Biochemist: The target is a glyoxalase from Deinococcus: MTLLSGFDHMTIQAPADYQASARAFFGEFLQLPELPHPPVVTERGGLWFGLPDGRQLHIAVCEPFAPLDIGHPALRCVDLDALIRRAAEYRVAATPDDLLAPLRRVFLNDPWGNRLEIIERPEAG

The starting minibinder is: QKSSDEKKFASVILENKKGEEITILEPVDDDFDDDEEKAIQKQVKRTLKNNPKFKQVGREIITR

This is the structural model for those sequences.
Amino acid sequence: MTLLSGFDHMTIQAPADYQASARAFFGEFLQLPELPHPPVVTERGGLWFGLPDGRQLHIAVCEPFAPLDIGHPALRCVDLDALIRRAAEYRVAATPDDLLAPLRRVFLNDPWGNRLEIIERPEAG
Amino acid sequence: QKSSDEKKFASVILENKKGEEITILEPVDDDFDDDEEKAIQKQVKRTLKNNPKFKQVGREIITR
């Protein structure tokens, strides 16, 4: 038996009044479904998005807001080439990085400048 | 006009001197009016305030 069993969610921060841009970026562009959340989260301006593995990405308002210099979440992607093509369609920069070769990854910035790592992991893992 | 299945976004591209980019996506309608323009400008201004080394370098309307 282990004391921890995995990630439940990750929270990133956004400035006030971010919700329309977040729905466009995370909902439409990244195709993450928006999840229901308790009224207290809604009252504080939060949004929750689902991932296919049942984990969640949460967004919380932070004022004043500034992106972190280094800290960022990493999200798994089954088909990185498809993600890169979709990013180009939305004019979102997907910056490749080969430091961890042969693992493939790109970096994105969300609409407020938070850094997001997208790493390719074929399904079944 | 029958465009209920189409979604349009203003894609505003910000860039710093290192070549890093931030893209702002804002939903817009076919008739793109003054209120939608103000919403876009508000988001651009806020993002530039929070990322002061960036500047707007482009804007496109995309349809999905």

Structural biologist: All structures and binding changes here are computed predictions, not measurements.

Biochemist: The first round changes binder serine 11 to alanine. Does that make a weaker binder?

Structural biologist: A stronger one, the prediction says. Ser11 hydrogen-bonds to the backbone of target Tyr90 and rests against Arg91. Alanine keeps only the Arg91 contact, while binder Thr47 gains one with target Trp112. A small nonpolar group may suit this spot better than a hydroxyl, which must shed water. This becomes the working design.

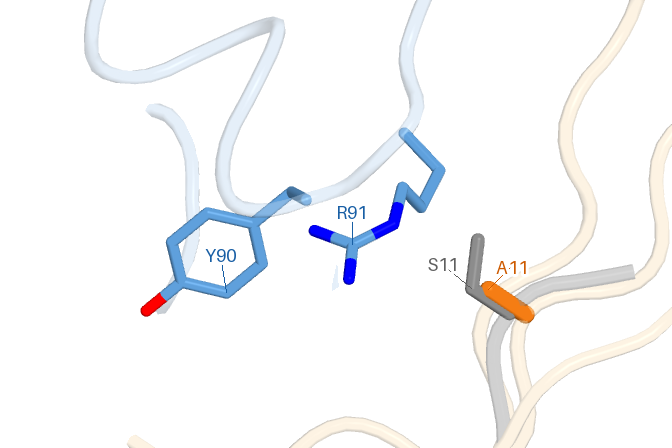
Serine 11 to alanine, with the old side chain gray, the new one orange, and target Tyr90 and Arg91 blue. Each close-up shows one of several predicted models, with close polar atoms joined by dashes; the text goes by what most predictions agree on, which may be fewer bonds.

Biochemist: Would leucine 25 to tyrosine compromise the binder's hold?

Structural biologist: Yes, severely, by prediction. Leu25 nestles against target Ala24, Phe25 and Tyr90, and the variant cannot be placed reliably. Tyrosine is probably too bulky for that hydrophobic patch. Leucine stays.

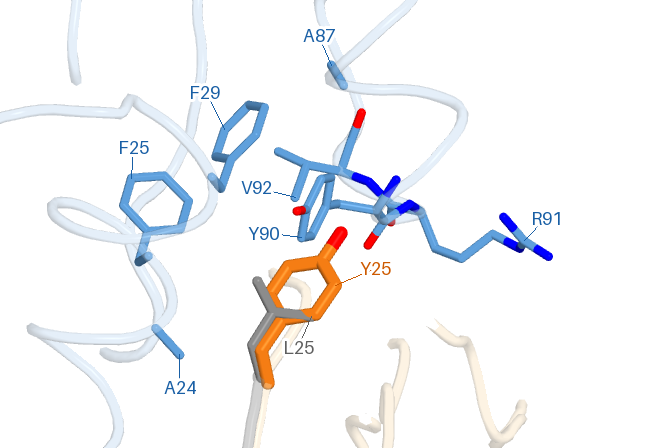
Leucine 25 to tyrosine, overlaid on the earlier pose, near target Ala24, Phe25 and Tyr90.

Biochemist: Is phenylalanine 32 to valine with threonine 63 to valine an improvement?

Structural biologist: No, predicted binding is neither better nor worse. Neither binder position, in a loop and the third strand respectively, steadily touches the target before or after. The pair is not kept.

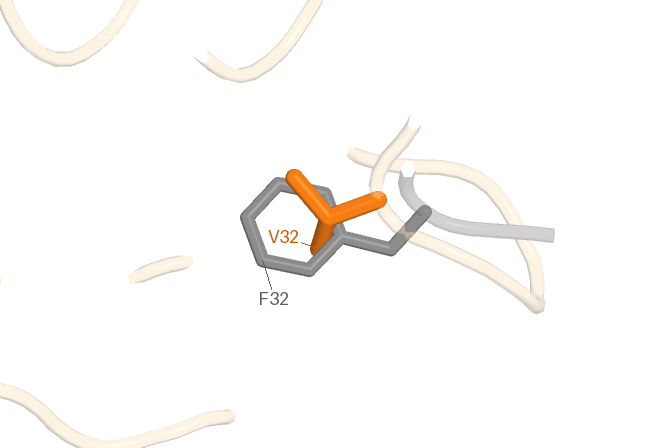
Phenylalanine 32 to valine, with no target residue close enough to draw.

Biochemist: True or false: asparagine 51 to tryptophan binds about as well as the working design?

Structural biologist: False; it is predicted to bind worse. Both loop residues hydrogen-bond to the backbone of target Trp112. Tryptophan adds packing against target Pro67 and Gly113, while binder Arg64 stops packing against target Glu89. These contacts don't clearly explain the decline. Asparagine stays.

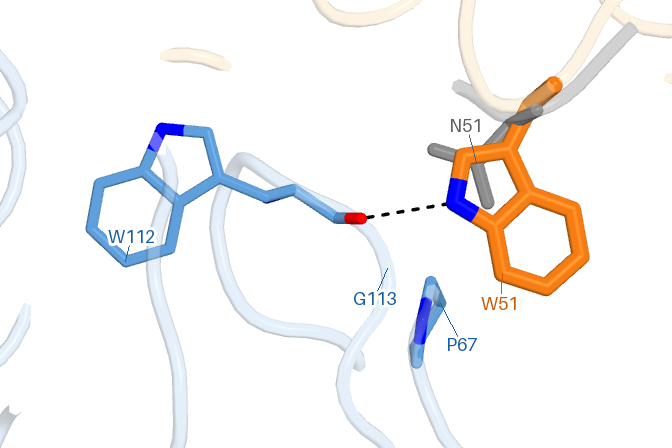
Asparagine 51 to tryptophan, beside target Pro67, Trp112 and Gly113.

Biochemist: Does glutamate 21 to tryptophan strengthen, weaken or preserve binding?

Structural biologist: Preserves it, by this prediction. This second-strand position keeps its contact with target Ala93 and its backbone hydrogen bond to Asn109, which needs no particular side chain. The ring also reaches target Arg91, but binder Arg64 again loses packing against target Glu89. The replacement is dropped.

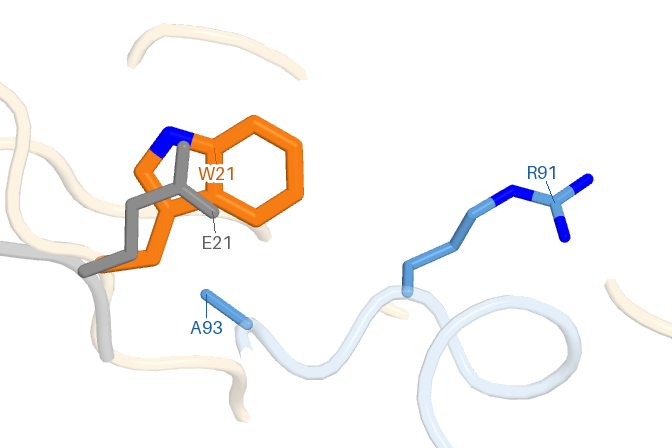
Glutamate 21 to tryptophan, near target Arg91 and Ala93.

Biochemist: Do isoleucine 22 to valine and isoleucine 24 to asparagine make a weaker binder?

Structural biologist: Yes, weaker as modelled. Binder Val22 still meets target Asn109 and Pro111 but loses Gly113, and position 24 only grazes the target either way. Contacts shift elsewhere: binder Glu20 gains a salt bridge to target Arg115, while binder Thr47 loses target Pro111 and Trp112. Less hydrophobic bulk may loosen this region, though neither replacement can be blamed alone. Both isoleucines stay.

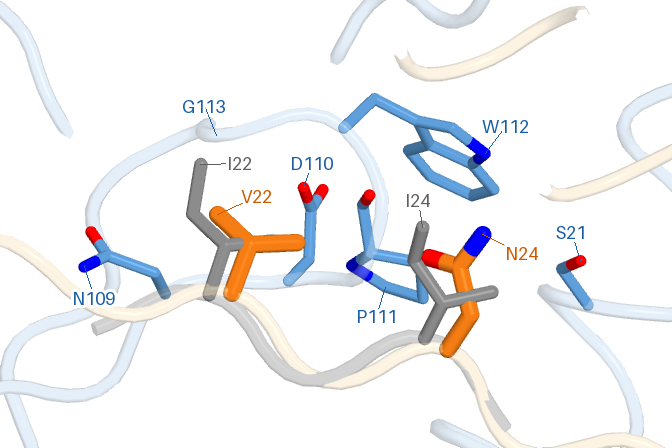
Isoleucine 22 to valine and isoleucine 24 to asparagine, near target Ser21, Asn109, Pro111 and Gly113.

Biochemist: Would glutamine 43 to serine with arginine 46 to phenylalanine compromise the hold?

Structural biologist: Yes, a looser hold is expected. From the binder's helix, Gln43 and Arg46 hydrogen-bond to the target backbone at Asp17 and Ala16. Serine makes no lasting contact, and phenylalanine lies against target Pro15 and Phe65 without bonding. Packing apparently cannot make up for those polar links, so neither is kept.

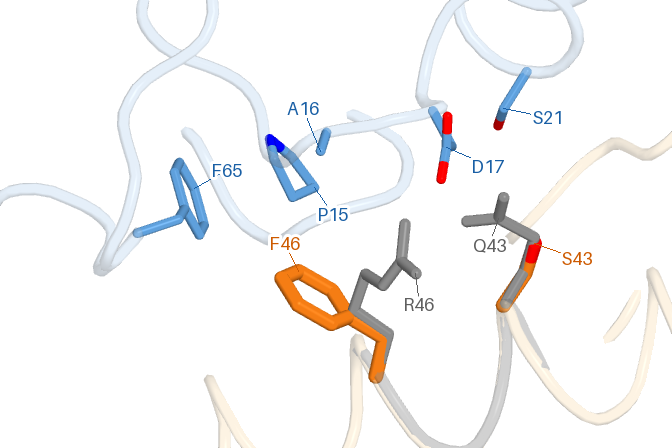
Glutamine 43 to serine and arginine 46 to phenylalanine, near target Pro15, Ala16, Asp17 and Phe65.

Biochemist: Is glutamate 20 to leucine an improvement?

Structural biologist: No, a large predicted regression, with no dependable bound arrangement. Glu20, on the binder's second strand, has no consistent target contact in the working design, so its contacts don't explain this. Glutamate stays.

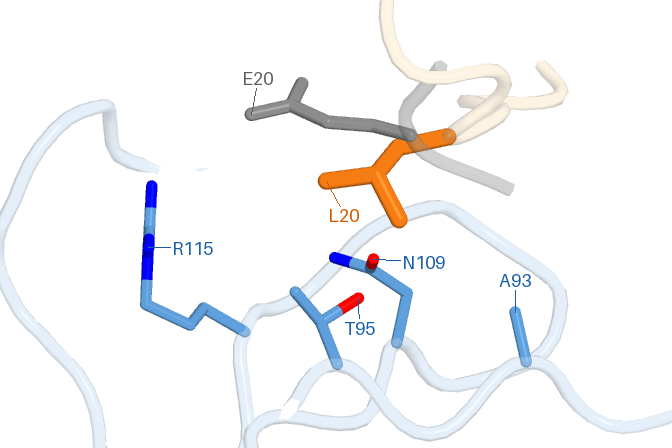
Glutamate 20 to leucine, near target Ala93, Thr95, Asn109 and Arg115.

Biochemist: True or false: leucine 25 to tryptophan leaves binding about equal?

Structural biologist: False; computed binding is far worse. Leucine's fit against target Ala24, Phe25 and Tyr90 gives way to an uncertain placement of the binder. As with tyrosine, the likely reason is too little room for a large ring. Leucine stays.

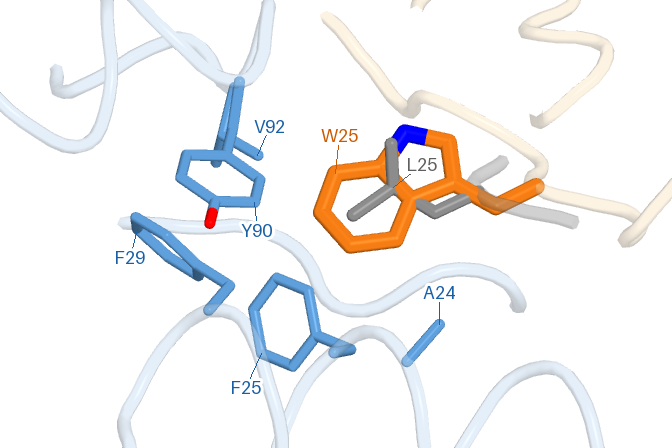
Leucine 25 to tryptophan, among target Ala24, Phe25, Phe29 and Tyr90.

Biochemist: What is your estimate for alanine 10 to valine with glutamate 21 to glutamine?

Structural biologist: The pair strengthens predicted binding, and both enter the working design. Binder position 10 has no steady target contact either way, and Gln21 keeps glutamate's contacts with target Ala93 and Asn109. Valine might favor the first strand's shape, or removing a charge might help, but the contacts show no cause and this round cannot separate the two.

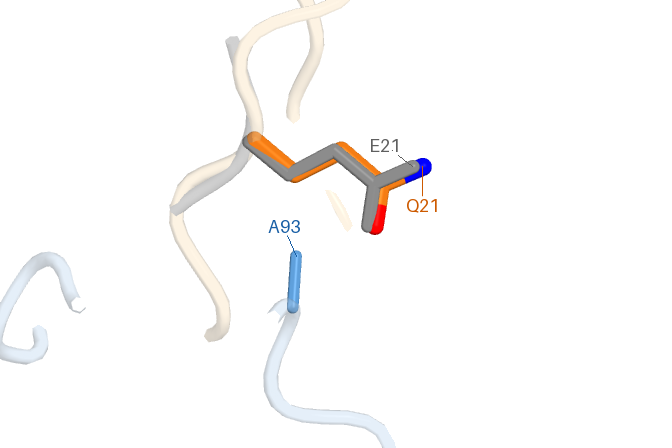
Glutamate 21 to glutamine, beside target Ala93.

Biochemist: Does arginine 64 to isoleucine make a weaker binder?

Structural biologist: Not weaker, just equivalent in the prediction. At the binder's tail end, both side chains lean on target Glu89 and Tyr90. Isoleucine gives up a salt bridge to Glu89 but also removes a positive charge near target Arg86, and those effects may cancel. Arginine stays.

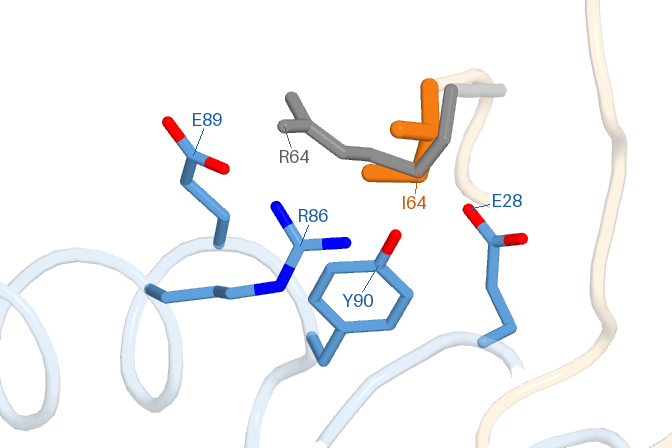
Arginine 64 to isoleucine, near target Arg86, Glu89 and Tyr90.

Biochemist: Would glutamate 26 to tyrosine compromise the hold?

Structural biologist: Unlikely; the hold is predicted to tighten. Glu26, on the second strand, only brushes target Ala20 and Ser21. Tyrosine settles against Ala20, and binder Phe9 gains contact with target Tyr90. A ring plausibly covers alanine's methyl group better than a carboxylate does. Tyr26 joins the working design.

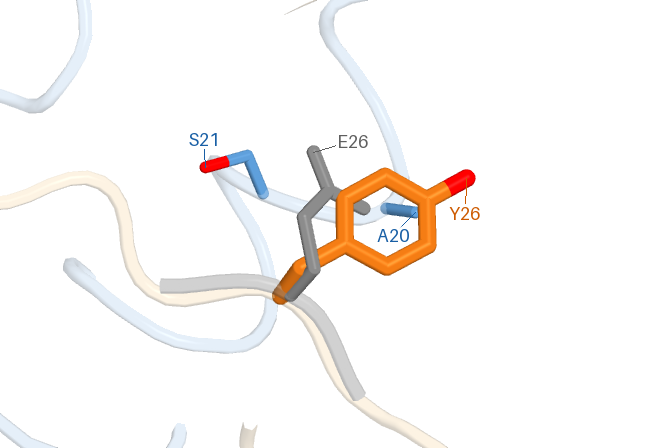
Glutamate 26 to tyrosine, beside target Ala20 and Ser21.

Biochemist: Does threonine 23 to valine improve binding?

Structural biologist: No, modelled binding declines. Valine is similar in shape and still touches target Arg91 and Val92, but lacks the hydroxyl that bonds to Arg91's backbone. Binder Ala11 also loses its contact with Arg91. That hydrogen bond probably helps position the second strand, and threonine stays.

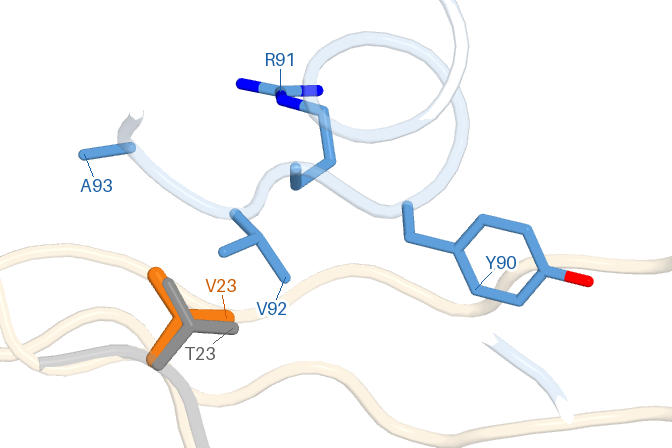
Threonine 23 to valine, near target Arg91 and Val92.

Biochemist: True or false: tyrosine 26 to leucine with asparagine 50 to glutamate matches the working design?

Structural biologist: False; predicted binding is worse. Binder Leu26 keeps target Ala20 and adds Ser21, and Glu50 in the helix touches target Phe65 as asparagine does. Binder Lys7 loses packing against target Glu28. Either the lost ring or the added charge could matter; the contacts don't settle it. Neither is kept.

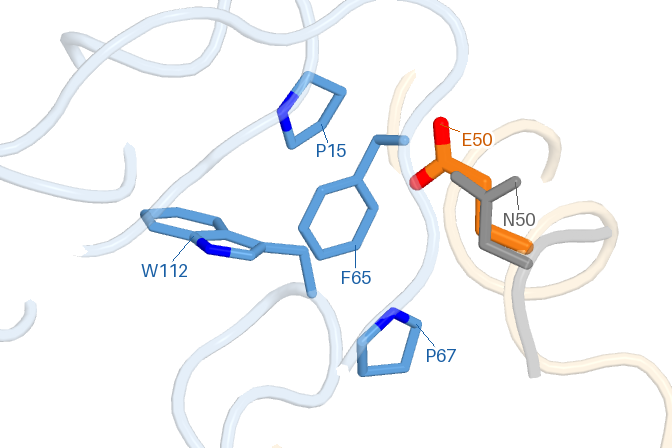
Asparagine 50 to glutamate, near target Pro15, Phe65, Pro67 and Trp112.

Biochemist: Does phenylalanine 9 to tyrosine with glutamine 21 to isoleucine strengthen, weaken or preserve binding?

Structural biologist: Weakens it greatly, by this prediction, leaving no trustworthy pose. Binder Phe9 sits against target Ala24, Glu28 and Tyr90, where an added hydroxyl may not fit. Binder position 21, beside target Ala93, tolerates tryptophan, but that doesn't rule out isoleucine as the cause. Both are dropped.

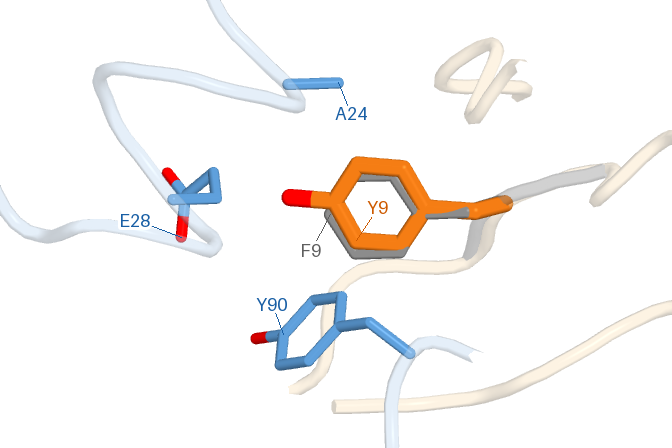
Phenylalanine 9 to tyrosine, overlaid on the earlier pose, near target Ala24, Glu28 and Tyr90.

Biochemist: Does asparagine 50 to tyrosine make a weaker binder?

Structural biologist: No, about the same is expected. Tyrosine keeps target Phe65 and reaches Pro15, but binder Arg46 loses its own contact with Pro15. That looks like an even trade, and asparagine stays.

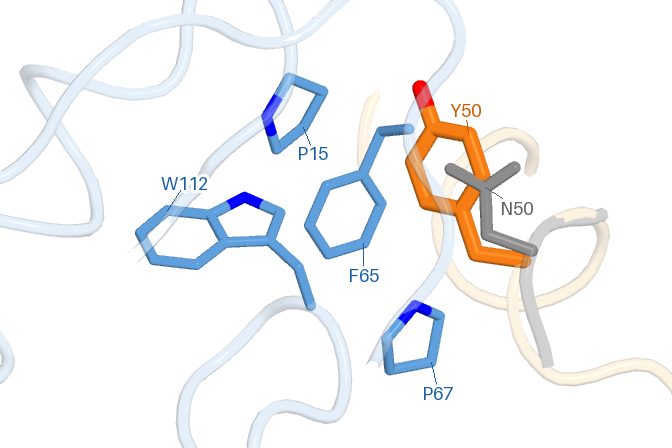
Asparagine 50 to tyrosine, near target Pro15 and Phe65.

Biochemist: Would asparagine 50 to arginine compromise the hold?

Structural biologist: Yes, the computed hold weakens. Arginine keeps target Phe65, bonds to its backbone, touches Pro15 and forms a salt bridge with Glu63, while binder Arg46 again loses Pro15. Tyrosine causes that same loss without penalty, so the contacts don't explain the drop. The replacement is not kept.

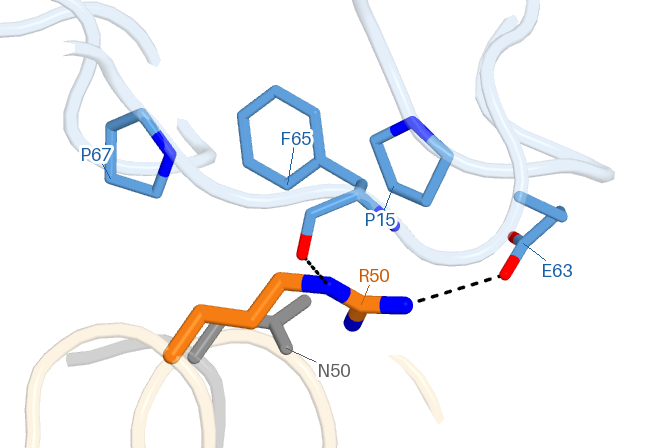
Asparagine 50 to arginine, near target Pro15, Glu63 and Phe65.

Biochemist: Which design comes out best?

Structural biologist: The one carrying serine 11 to alanine, alanine 10 to valine, glutamate 21 to glutamine and glutamate 26 to tyrosine. It is predicted to bind far better than the start, with a confidently modelled interface: QKSSDEKKFVAVILENKKGEQITILYPVDDDFDDDEEKAIQKQVKRTLKNNPKFKQVGREIITR

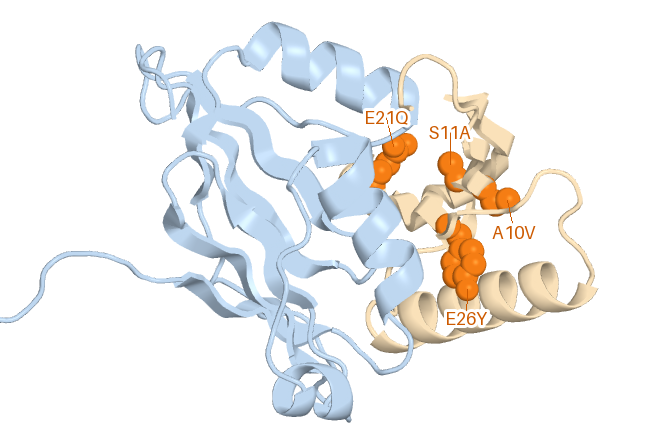
The final complex, with the target pale blue, the binder pale orange and the changed side chains as orange spheres.

Biochemist: What does this target want from a binder?

Structural biologist: The predictions favor closely fitted hydrophobic side chains on the binder's strands: Phe9 and Leu25 against target Ala24 and Tyr90, a small Ala11 against target Arg91, Ile22 by target Pro111, and the Tyr26 ring over target Ala20. They also favor polar side chains that bond to the target's backbone, from binder Thr23, Arg46 and Asn51, with Gln43 alongside. Support for positions 9, 22, 43 and 46 comes only from paired replacements.

They disfavor large rings at binder positions 25 and 51, losing the hydroxyl at 23, leucine at 20 and arginine at 50. Extra contacts alone are a poor guide to better predicted binding.